User: The target is a DUF4159 domain-containing protein from Hyphomicrobiales.

Target sequence: MALGAAALAPPPARAEEPPANRPNGIESALVTRLAYVITGDAAVDEASRAGLTGLTQMLAARTALEPGEPAGIDPTKDELAFYPLIYWPIAPSRPQPAEAAIRRIDAFMRNGGTVLFDTRDGLVARPGAAPTPEALYLRKMLATLEVPELEPVPPDHVLTKAFYLVDSFPGRFGGGQTWVEALPPAGEGAERRPARAGDGVSPIIITGNDLAAAWAIGRRGEPLYPVVGGDQRQREMAFRGGVNIVMYTLTGNYKADQVHVPALLERLGQ

Starting minibinder: MIRFKLTPEELKEFKEIYEELKEKIKEARETGDSENAANIAILLRAAMRIAFRLGPEFFEEFKEFLR

The two are predicted to dock like this:
């Protein structure tokens, strides 16, 4: 019974994830877009798409940027260099990323890109408590990356003043810390740092505040998810934090550009 | 919007890089060089970031250049 009627039951041939909105040619690459990692969890991916749509509209309304629609990306195969920022929500029910995705994200960060990881666990995560599944998932992922030492965003960090003056980065949840690359202590850091200390952009930003949910809008511009706490200013502050994060990635990291741009220009001249 | 200060030397260096990036992007558009689209996108991102650092006038000029 090699090929009976039961063998003709439709395999659930999983269609590939919906095509990412990736650029496919020079004109597509000319548009600035925010990117989110497609996790394969439909609810997470929808929140990411709708969240970045809301943030994109806010950037267009409040800044000089003319951003395109956000792109869902597959880090194993899509070109990451197009994006100033990649939003990576943590979906612990999904497999860890493939090694190829890890290598490509590591290269993206080394080449001046910024990844915003969001554990979305701010409702349950507490200092001193057992780690959430989301936190454990992210720790395992980061153990395979060249991640700098991290610290909570200091009060005077560029992130707090890149566009708006803010003192926190809320999302659907308001209380979590935001983590960035730690700067070395003054004096000692000068001996170990590149000649132009303090001119880089953190390659990594970590939050548990579920930022995409706070930004998420529907077709009529309506919020799709409530924020926890009911304070109508929390969503506005979430958008201001998001604008700051994007503007931060656009206003720094020129040192990485100085290193890599000449090499790229030479290759293109060939 | 907050603009990070550049030293005079950095400003000159970045203006030179910015103009070179624009020339390469222009050449790629004119020839239709889709084989290097990813490399051109990297250069576009770098050019935009440098234009933004140079100031609002340069950023607006860069946006018009892309149109």
């Amino acid at each position: 019974m090699a090929l009976g009627a039961a063998a003709l039951a439709p395999p659930p041939a999983r269609a590939e994830e919906p095509p990412a909105n990736r650029p496919n040619g020079i004109e597509s690459a000319l548009v600035t877009r925010l990117a989110y990692v497609i996790t394969g969890d439909a609810a997470v991916d929808e929140a990411s798409r709708a969240g970045l749509t809301g943030l994109t509209q806010m950037l267009a309304a409040r800044t000089a940027l003319e951003p395109g629609e956000p792109a869902g990306i597959d880090p194993t195969k899509d070109e990451l260099a197009f994006y100033p920022l990649i939003y990576w929500p943590i979906a612990p029910s999904r497999p860890q990323p493939a090694e190829a995705a890890i290598r490509r994200i590591d290269a993206f960060m080394r080449n001046g890109g910024t990844v915003l990881f969001d554990t979305r666990d701010g409702l349950v995560a507490r200092p001193g408590a057992a780690p959430t599944p989301e936190a454990l998932y992210l720790r395992k992922m980061l153990a395979t990356l060249e991640v700098p030492e991290l610290e909570p965003v200091p009060p005077d960090h560029v992130l707090t003043k890149a566009f708006y003056l803010v003192d926190s980065f809320p999302g659907r949840f308001g209380g979590g810390q935001t983590w960035v690359e730690a700067l070395p202590p003054a004096g000692e850091g000068a001996e170990r740092r590149p000649a132009r200390a303090g001119d880089g952009v953190s390659p990594i930003i970590i939050t548990g505040n579920d930022l995409a949910a706070a930004w998420a809008i529907g077709r009529r511009g309506e919020p799709l998810y409530p924020v926890v706490g009911g304070d109508q200013r929390q969503r506005e502050m979430a958008f201001r934090g998001g604008v700051n994060i994007v503007m931060y990635t656009l206003t720094g990291n020129y040192k990485a550009d100085q290193v890599h741009v000449p090499a790229l220009l030479e290759r293109l001249g060939q | 919007m907050i603009r990070f200060k550049l030293t005079p030397e950095e400003l000159k260096e970045f203006k030179e890089i910015y103009e070179e990036l624009k020339e390469k992007i222009k050449e790629a558009r004119e020839t239709g060089d889709s084989e290097n689209a990813a490399n051109i996108a990297i250069l576009l991102r770098a050019a935009m970031r440098i234009a933004f650092r140079l100031g609002p006038e340069f950023f607006e000029e860069f946006k018009e250049f892309l149109r």

Advisor: All structures and binding outcomes discussed here come from computation, and none has been measured.

User: What does A37N+L44A+R67G do to the binder?

Advisor: It makes a poorer predicted binder. In the starting design, A37 touches target G25, L44 rests against target L30, and R67 forms a salt bridge with target E66. The variant cannot be placed reliably on the target, and no single mutation can be blamed. The starting design remains the parent.

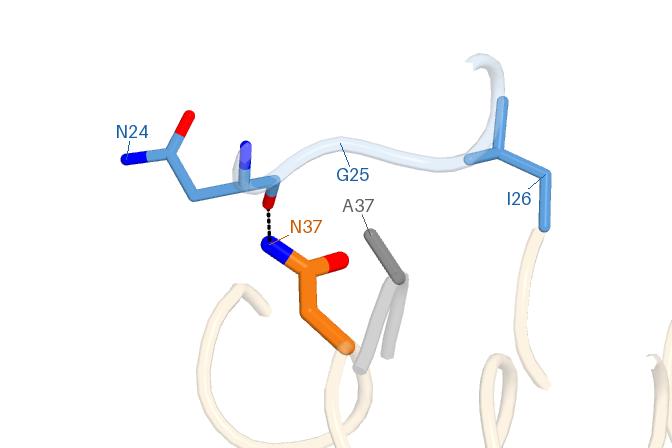
A37N near target N24, G25 and I26, with the old side chain gray, the new one orange and target residues blue. Each close-up shows one of several predicted models, with close polar atoms joined by dashes; the text goes by what most predictions agree on, which may be fewer bonds.

User: What about N39D, in helix 2?

Advisor: It is predicted to be neutral, so the parent stays. A hydrogen bond to target R267 becomes a salt bridge, and the aspartate also touches target L264 and L268. The cost of stripping water from the charges may offset their attraction.

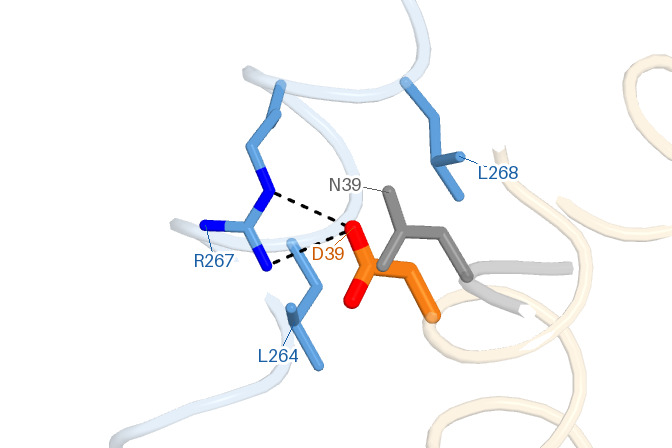
N39D with target L264, R267 and L268.

User: And M1I?

Advisor: The modelled interaction is about as strong as before, and the mutation is not kept. Methionine lies against target F163, which the shorter isoleucine only grazes. Binder I2 also loses target A162, and binder A46 loses target D257, apparently at little cost.

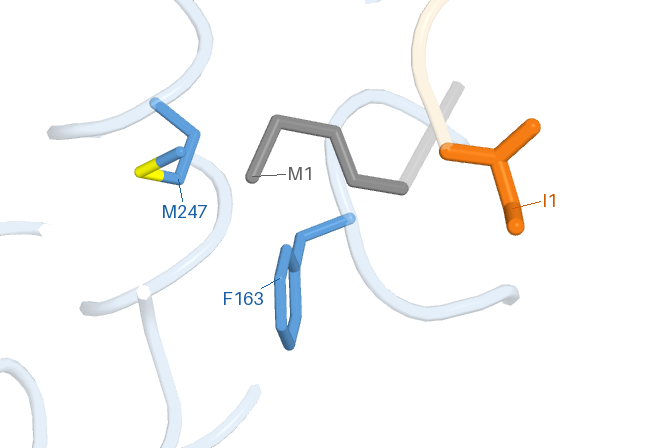
M1I with target F163 and M247.

User: How does F14M fare, in helix 1?

Advisor: There is no predicted gain or loss, so F14 stays. Methionine takes over the ring's contact with target Y254, suggesting that a flexible hydrophobic chain can stand in here.

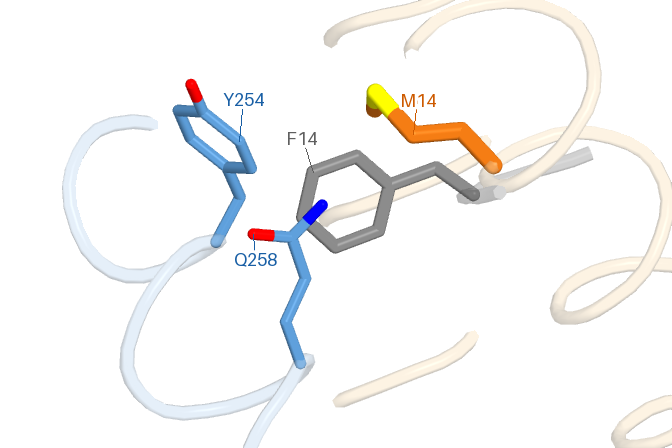
F14M with target Y254 and Q258.

User: What happens with K63Q, in helix 3?

Advisor: The modelled interaction gets much stronger, and this variant becomes the parent. Lysine forms a salt bridge with target E66 and a hydrogen bond to the backbone of target A64. Glutamine instead nestles against target A64 and L65 and hydrogen-bonds to the E66 backbone.

Elsewhere, binder I2 and R49 gain hydrogen bonds to the backbones of target A162 and T249, and binder M48 meets target L250, while binder L43 and A46 lose contacts. The shorter, neutral side chain may let the whole binder settle more favorably.

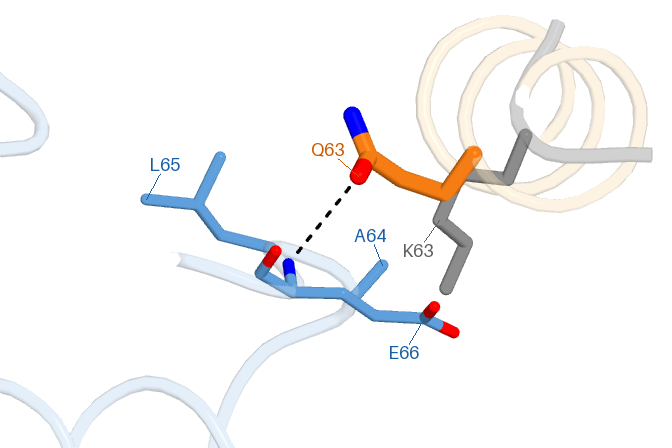
K63Q with target A64, L65 and E66.

User: What does L44R do, in helix 2?

Advisor: It brings a large predicted loss and is dropped. Arginine keeps leucine's contact with target L30, reaches target V31, and hydrogen-bonds to target T32 and the L30 backbone. However, binder I2 loses its backbone hydrogen bond to target A162, and binder F4 and L21 leave target T251 and L265. A side chain longer than leucine may shift the binder at the expense of distant contacts.

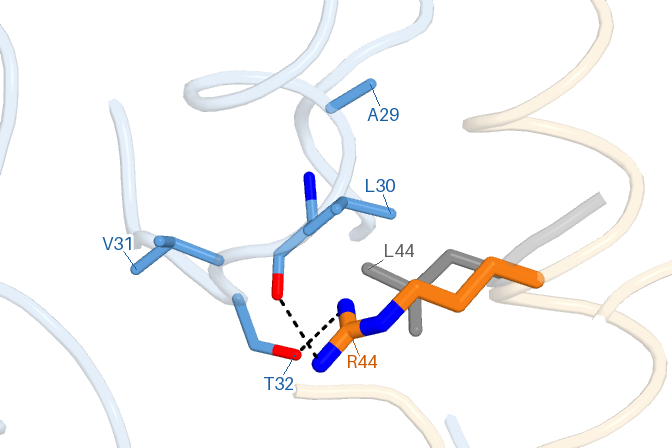
L44R with target A29, L30, V31 and T32.

User: And I2V+E20K+L44Y?

Advisor: This variant is a far poorer predicted binder, so the parent stands. I2 fits against target V158, K161 and A162 and bonds to the A162 backbone, whereas valine only brushes K161 and A162. K20 hardly reaches target L265, which glutamate touches. Y44, like arginine, adds target V31 and hydrogen bonding to target T32. Extra bulk at 44 may again be costly, but the effects cannot be separated.

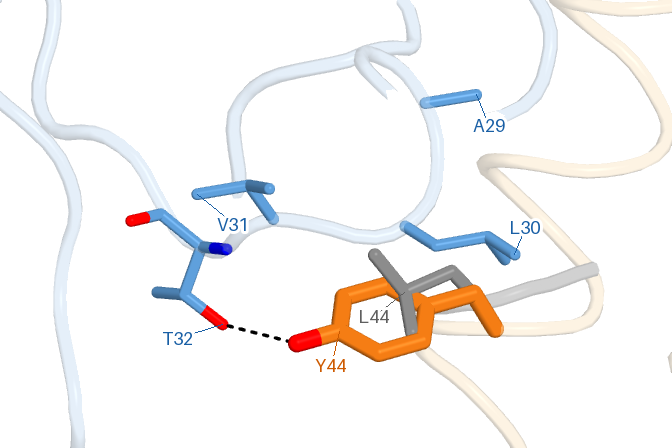
L44Y with target A29, L30, V31 and T32.

User: What about F4L+A46E+M48S?

Advisor: The combination is predicted to be strongly deleterious and is discarded. In the parent, F4 contacts target T251, A46 skims target V261, and M48 lies against target L65 and L250. The variant has no dependable modelled position. Shrinking hydrophobic side chains and putting a charge near a valine are both plausible causes.

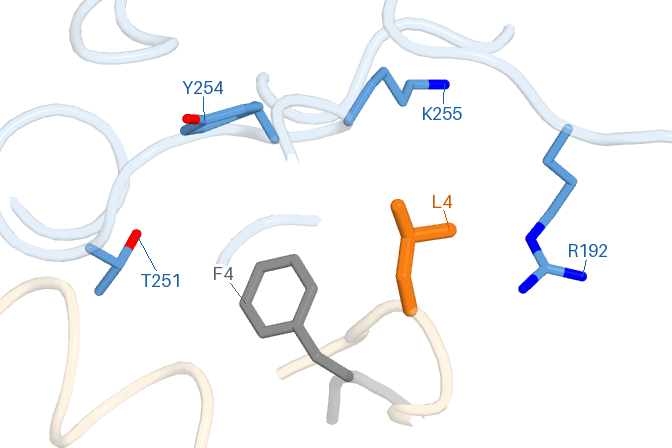
F4L with target R192, T251, Y254 and K255.

User: How does L66F fare, in helix 3?

Advisor: The modelled interaction gets much weaker, and L66 stays. Phenylalanine makes fuller contact with target L30, which leucine scarcely reaches. But binder M1 and I2 lose their backbone hydrogen bonds to target F163 and A162. As with L44R, extra bulk beside target L30 may unseat the binder's N-terminus, despite new contacts elsewhere.

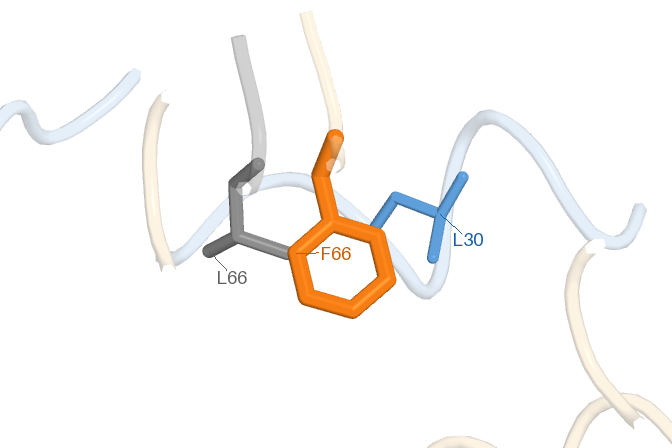
L66F with target L30.

User: What happens with F52I, in helix 2?

Advisor: The predicted loss is large, so F52 is retained. Its ring spans target M247, L250 and T251, while isoleucine reaches only L250. Binder F59 also loses target L250, and binder E60 loses target A64. This patch seems to need a broad side chain, with hydrophobicity alone falling short.

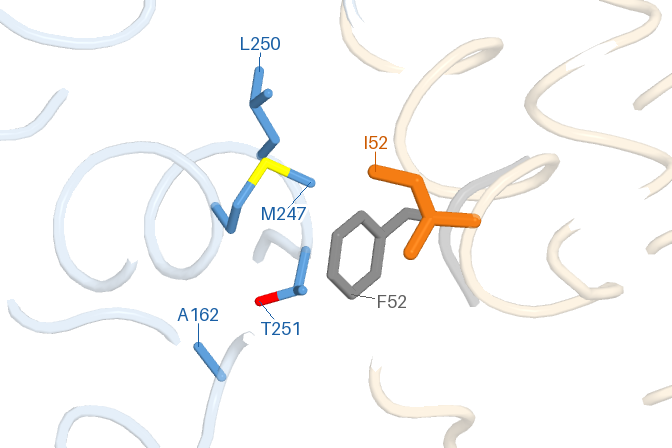
F52I with target A162, M247, L250 and T251.

User: And A38V, early in helix 2?

Advisor: It gives a much poorer predicted binder and is not kept. Alanine touches target E79 and F82, but valine keeps only E79. Its branched side chain may hold the helix away from F82, and it is less suited to helices, though the contacts alone hardly explain so large an effect.

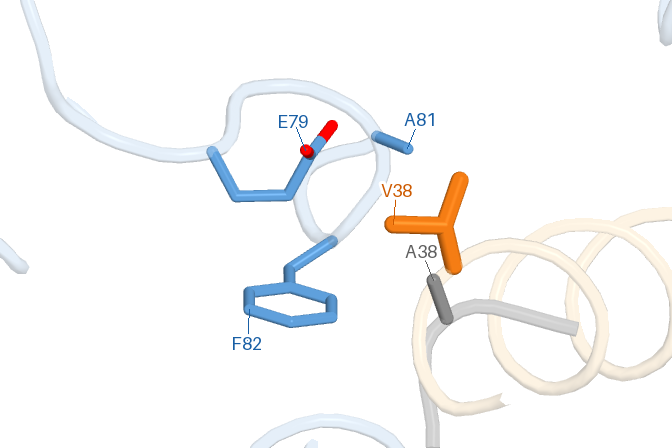
A38V with target E79, A81 and F82.

User: What does R49K do, in the same helix?

Advisor: It is predicted to be neutral, leaving the parent unchanged. Arginine hydrogen-bonds to the backbones of target G112 and T249 and touches target L250 and G252. Lysine keeps only L250 but forms a salt bridge with target D199. Either long, positive side chain appears to find suitable partners.

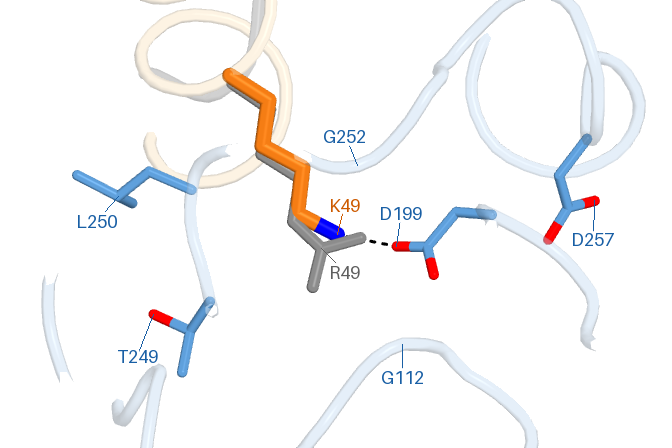
R49K with target G112, D199, T249, L250, G252 and D257.

User: What about F14Y?

Advisor: This is a better predicted binder and becomes the parent, carrying K63Q with it. Both rings rest against target Y254, so the contacts do not explain the gain. Since methionine is neutral here, the added hydroxyl may be what counts, perhaps by suiting the polar surroundings.

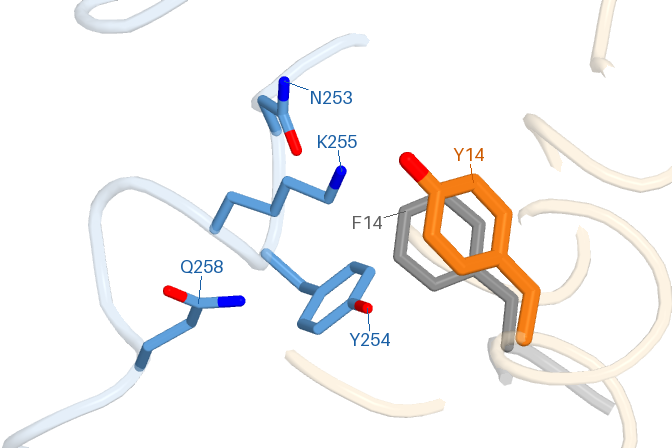
F14Y with target N253, Y254, K255 and Q258.

User: How does N39E fare?

Advisor: Predicted binding hardly changes, and the parent stays. Asparagine now only skirts target L264, R267 and L268. Glutamate contacts L264 and forms a salt bridge with R267, while binder I40 loses target L268. As with aspartate, this charge pair alone brings no evident benefit.

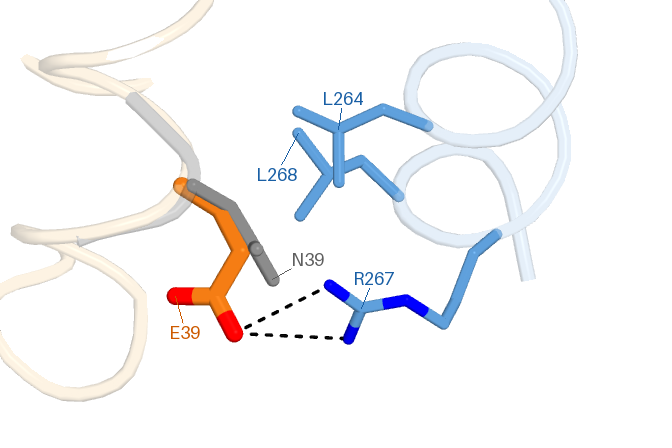
N39E with target L264, R267 and L268.

User: And I2S+Y14F+E60K?

Advisor: Together they make the modelled interaction far weaker, so none is kept. Serine gives up isoleucine's contacts with target V158, K161 and A162, including the backbone hydrogen bonds, and binder M1 loses its bond to the target F163 backbone. F14 still touches target Y254 but undoes the earlier favorable mutation. K60 loses glutamate's contact with target A64. Any of these could contribute.

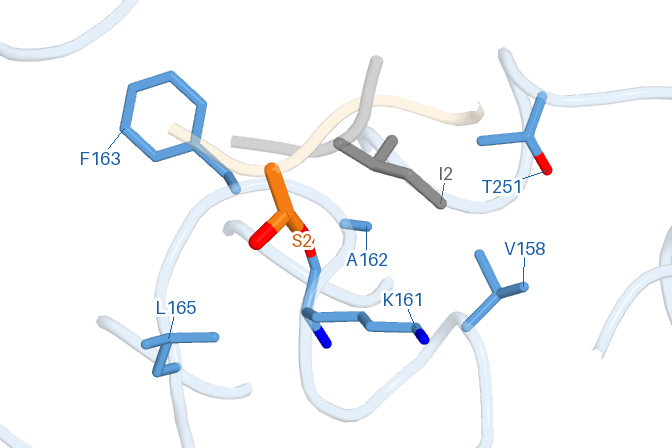
I2S with target V158, K161, A162, F163, L165 and T251.

User: What happens with N39D+R45F+I50L, all in helix 2?

Advisor: The set is predicted to be beneficial, and the variant becomes the parent. D39 again pairs with target R267 and touches target L264 and L268. F45 trades arginine's hydrogen bond to the target Y83 backbone for contact with target T32, F82 and P84. L50 keeps isoleucine's contact with target Y254, while binder Y14 loses that residue and binder M48 loses target L65.

An aromatic ring should suit a phenylalanine and proline surface, and N39D alone is neutral in the starting design. That makes R45F a plausible contributor, but no variant isolates it.

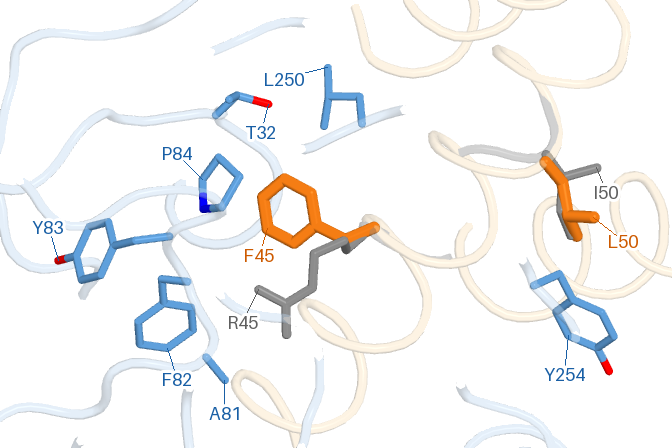
R45F and I50L with target T32, A81, F82, Y83, P84, L250 and Y254.

User: What about E20D, in helix 1?

Advisor: The modelled interaction is essentially unchanged, so E20 stays. The shorter aspartate loses steady contact with target L265. Meanwhile, binder M48 regains target L65 and binder R49 pairs with target D199, which may compensate.

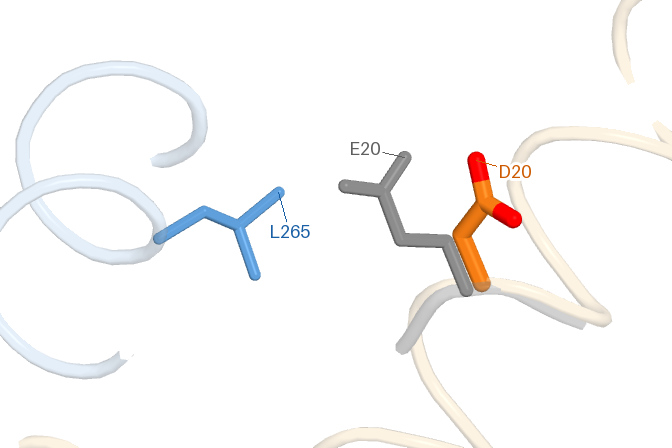
E20D with target L265.

User: Which design comes out best, and what does this target want?

Advisor: The best carries F14Y+N39D+R45F+I50L+K63Q. It is a far better predicted binder than the start, with a confidently modelled interface.

Final sequence: MIRFKLTPEELKEYKEIYEELKEKIKEARETGDSENAADIAILLFAAMRLAFRLGPEFFEEFQEFLR

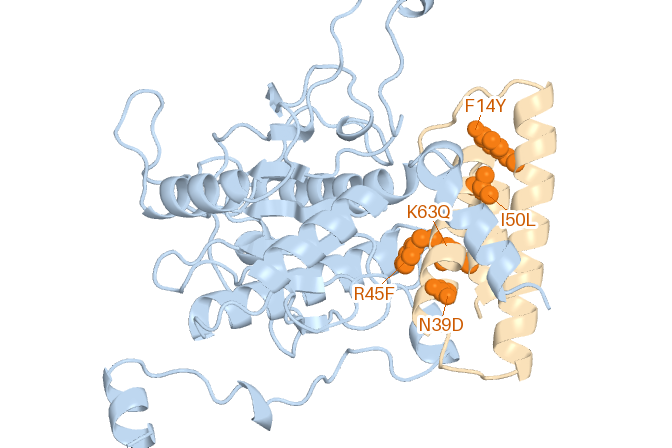
The whole final complex, with the target pale blue, the binder pale orange and side chains that differ from the start as orange spheres.

The predictions favor a largely hydrophobic helix 2 with well-matched side chain sizes: small alanine at 38 beside target E79, leucine at 44 against target L30, and a broad ring at 52 across target M247, L250 and T251. F45 covers target F82 and P84, and L50 meets target Y254, though these are supported only together with D39. Position 49 accepts arginine or lysine, and 39 accepts asparagine or either acid near target R267.

Outside that helix, they favor neutral glutamine at 63 against target A64 and L65, and tyrosine at 14, which hydrogen-bonds to target N253 in the final model. I2 appears worth keeping against target V158, K161 and A162, since several large predicted losses coincide with its backbone bonding coming undone.

They disfavor bulkier side chains at binder positions 38, 44 and 66, and isoleucine in place of the ring at 52. A new salt bridge or hydrogen bond is no guarantee of a predicted gain, especially when contacts elsewhere are lost.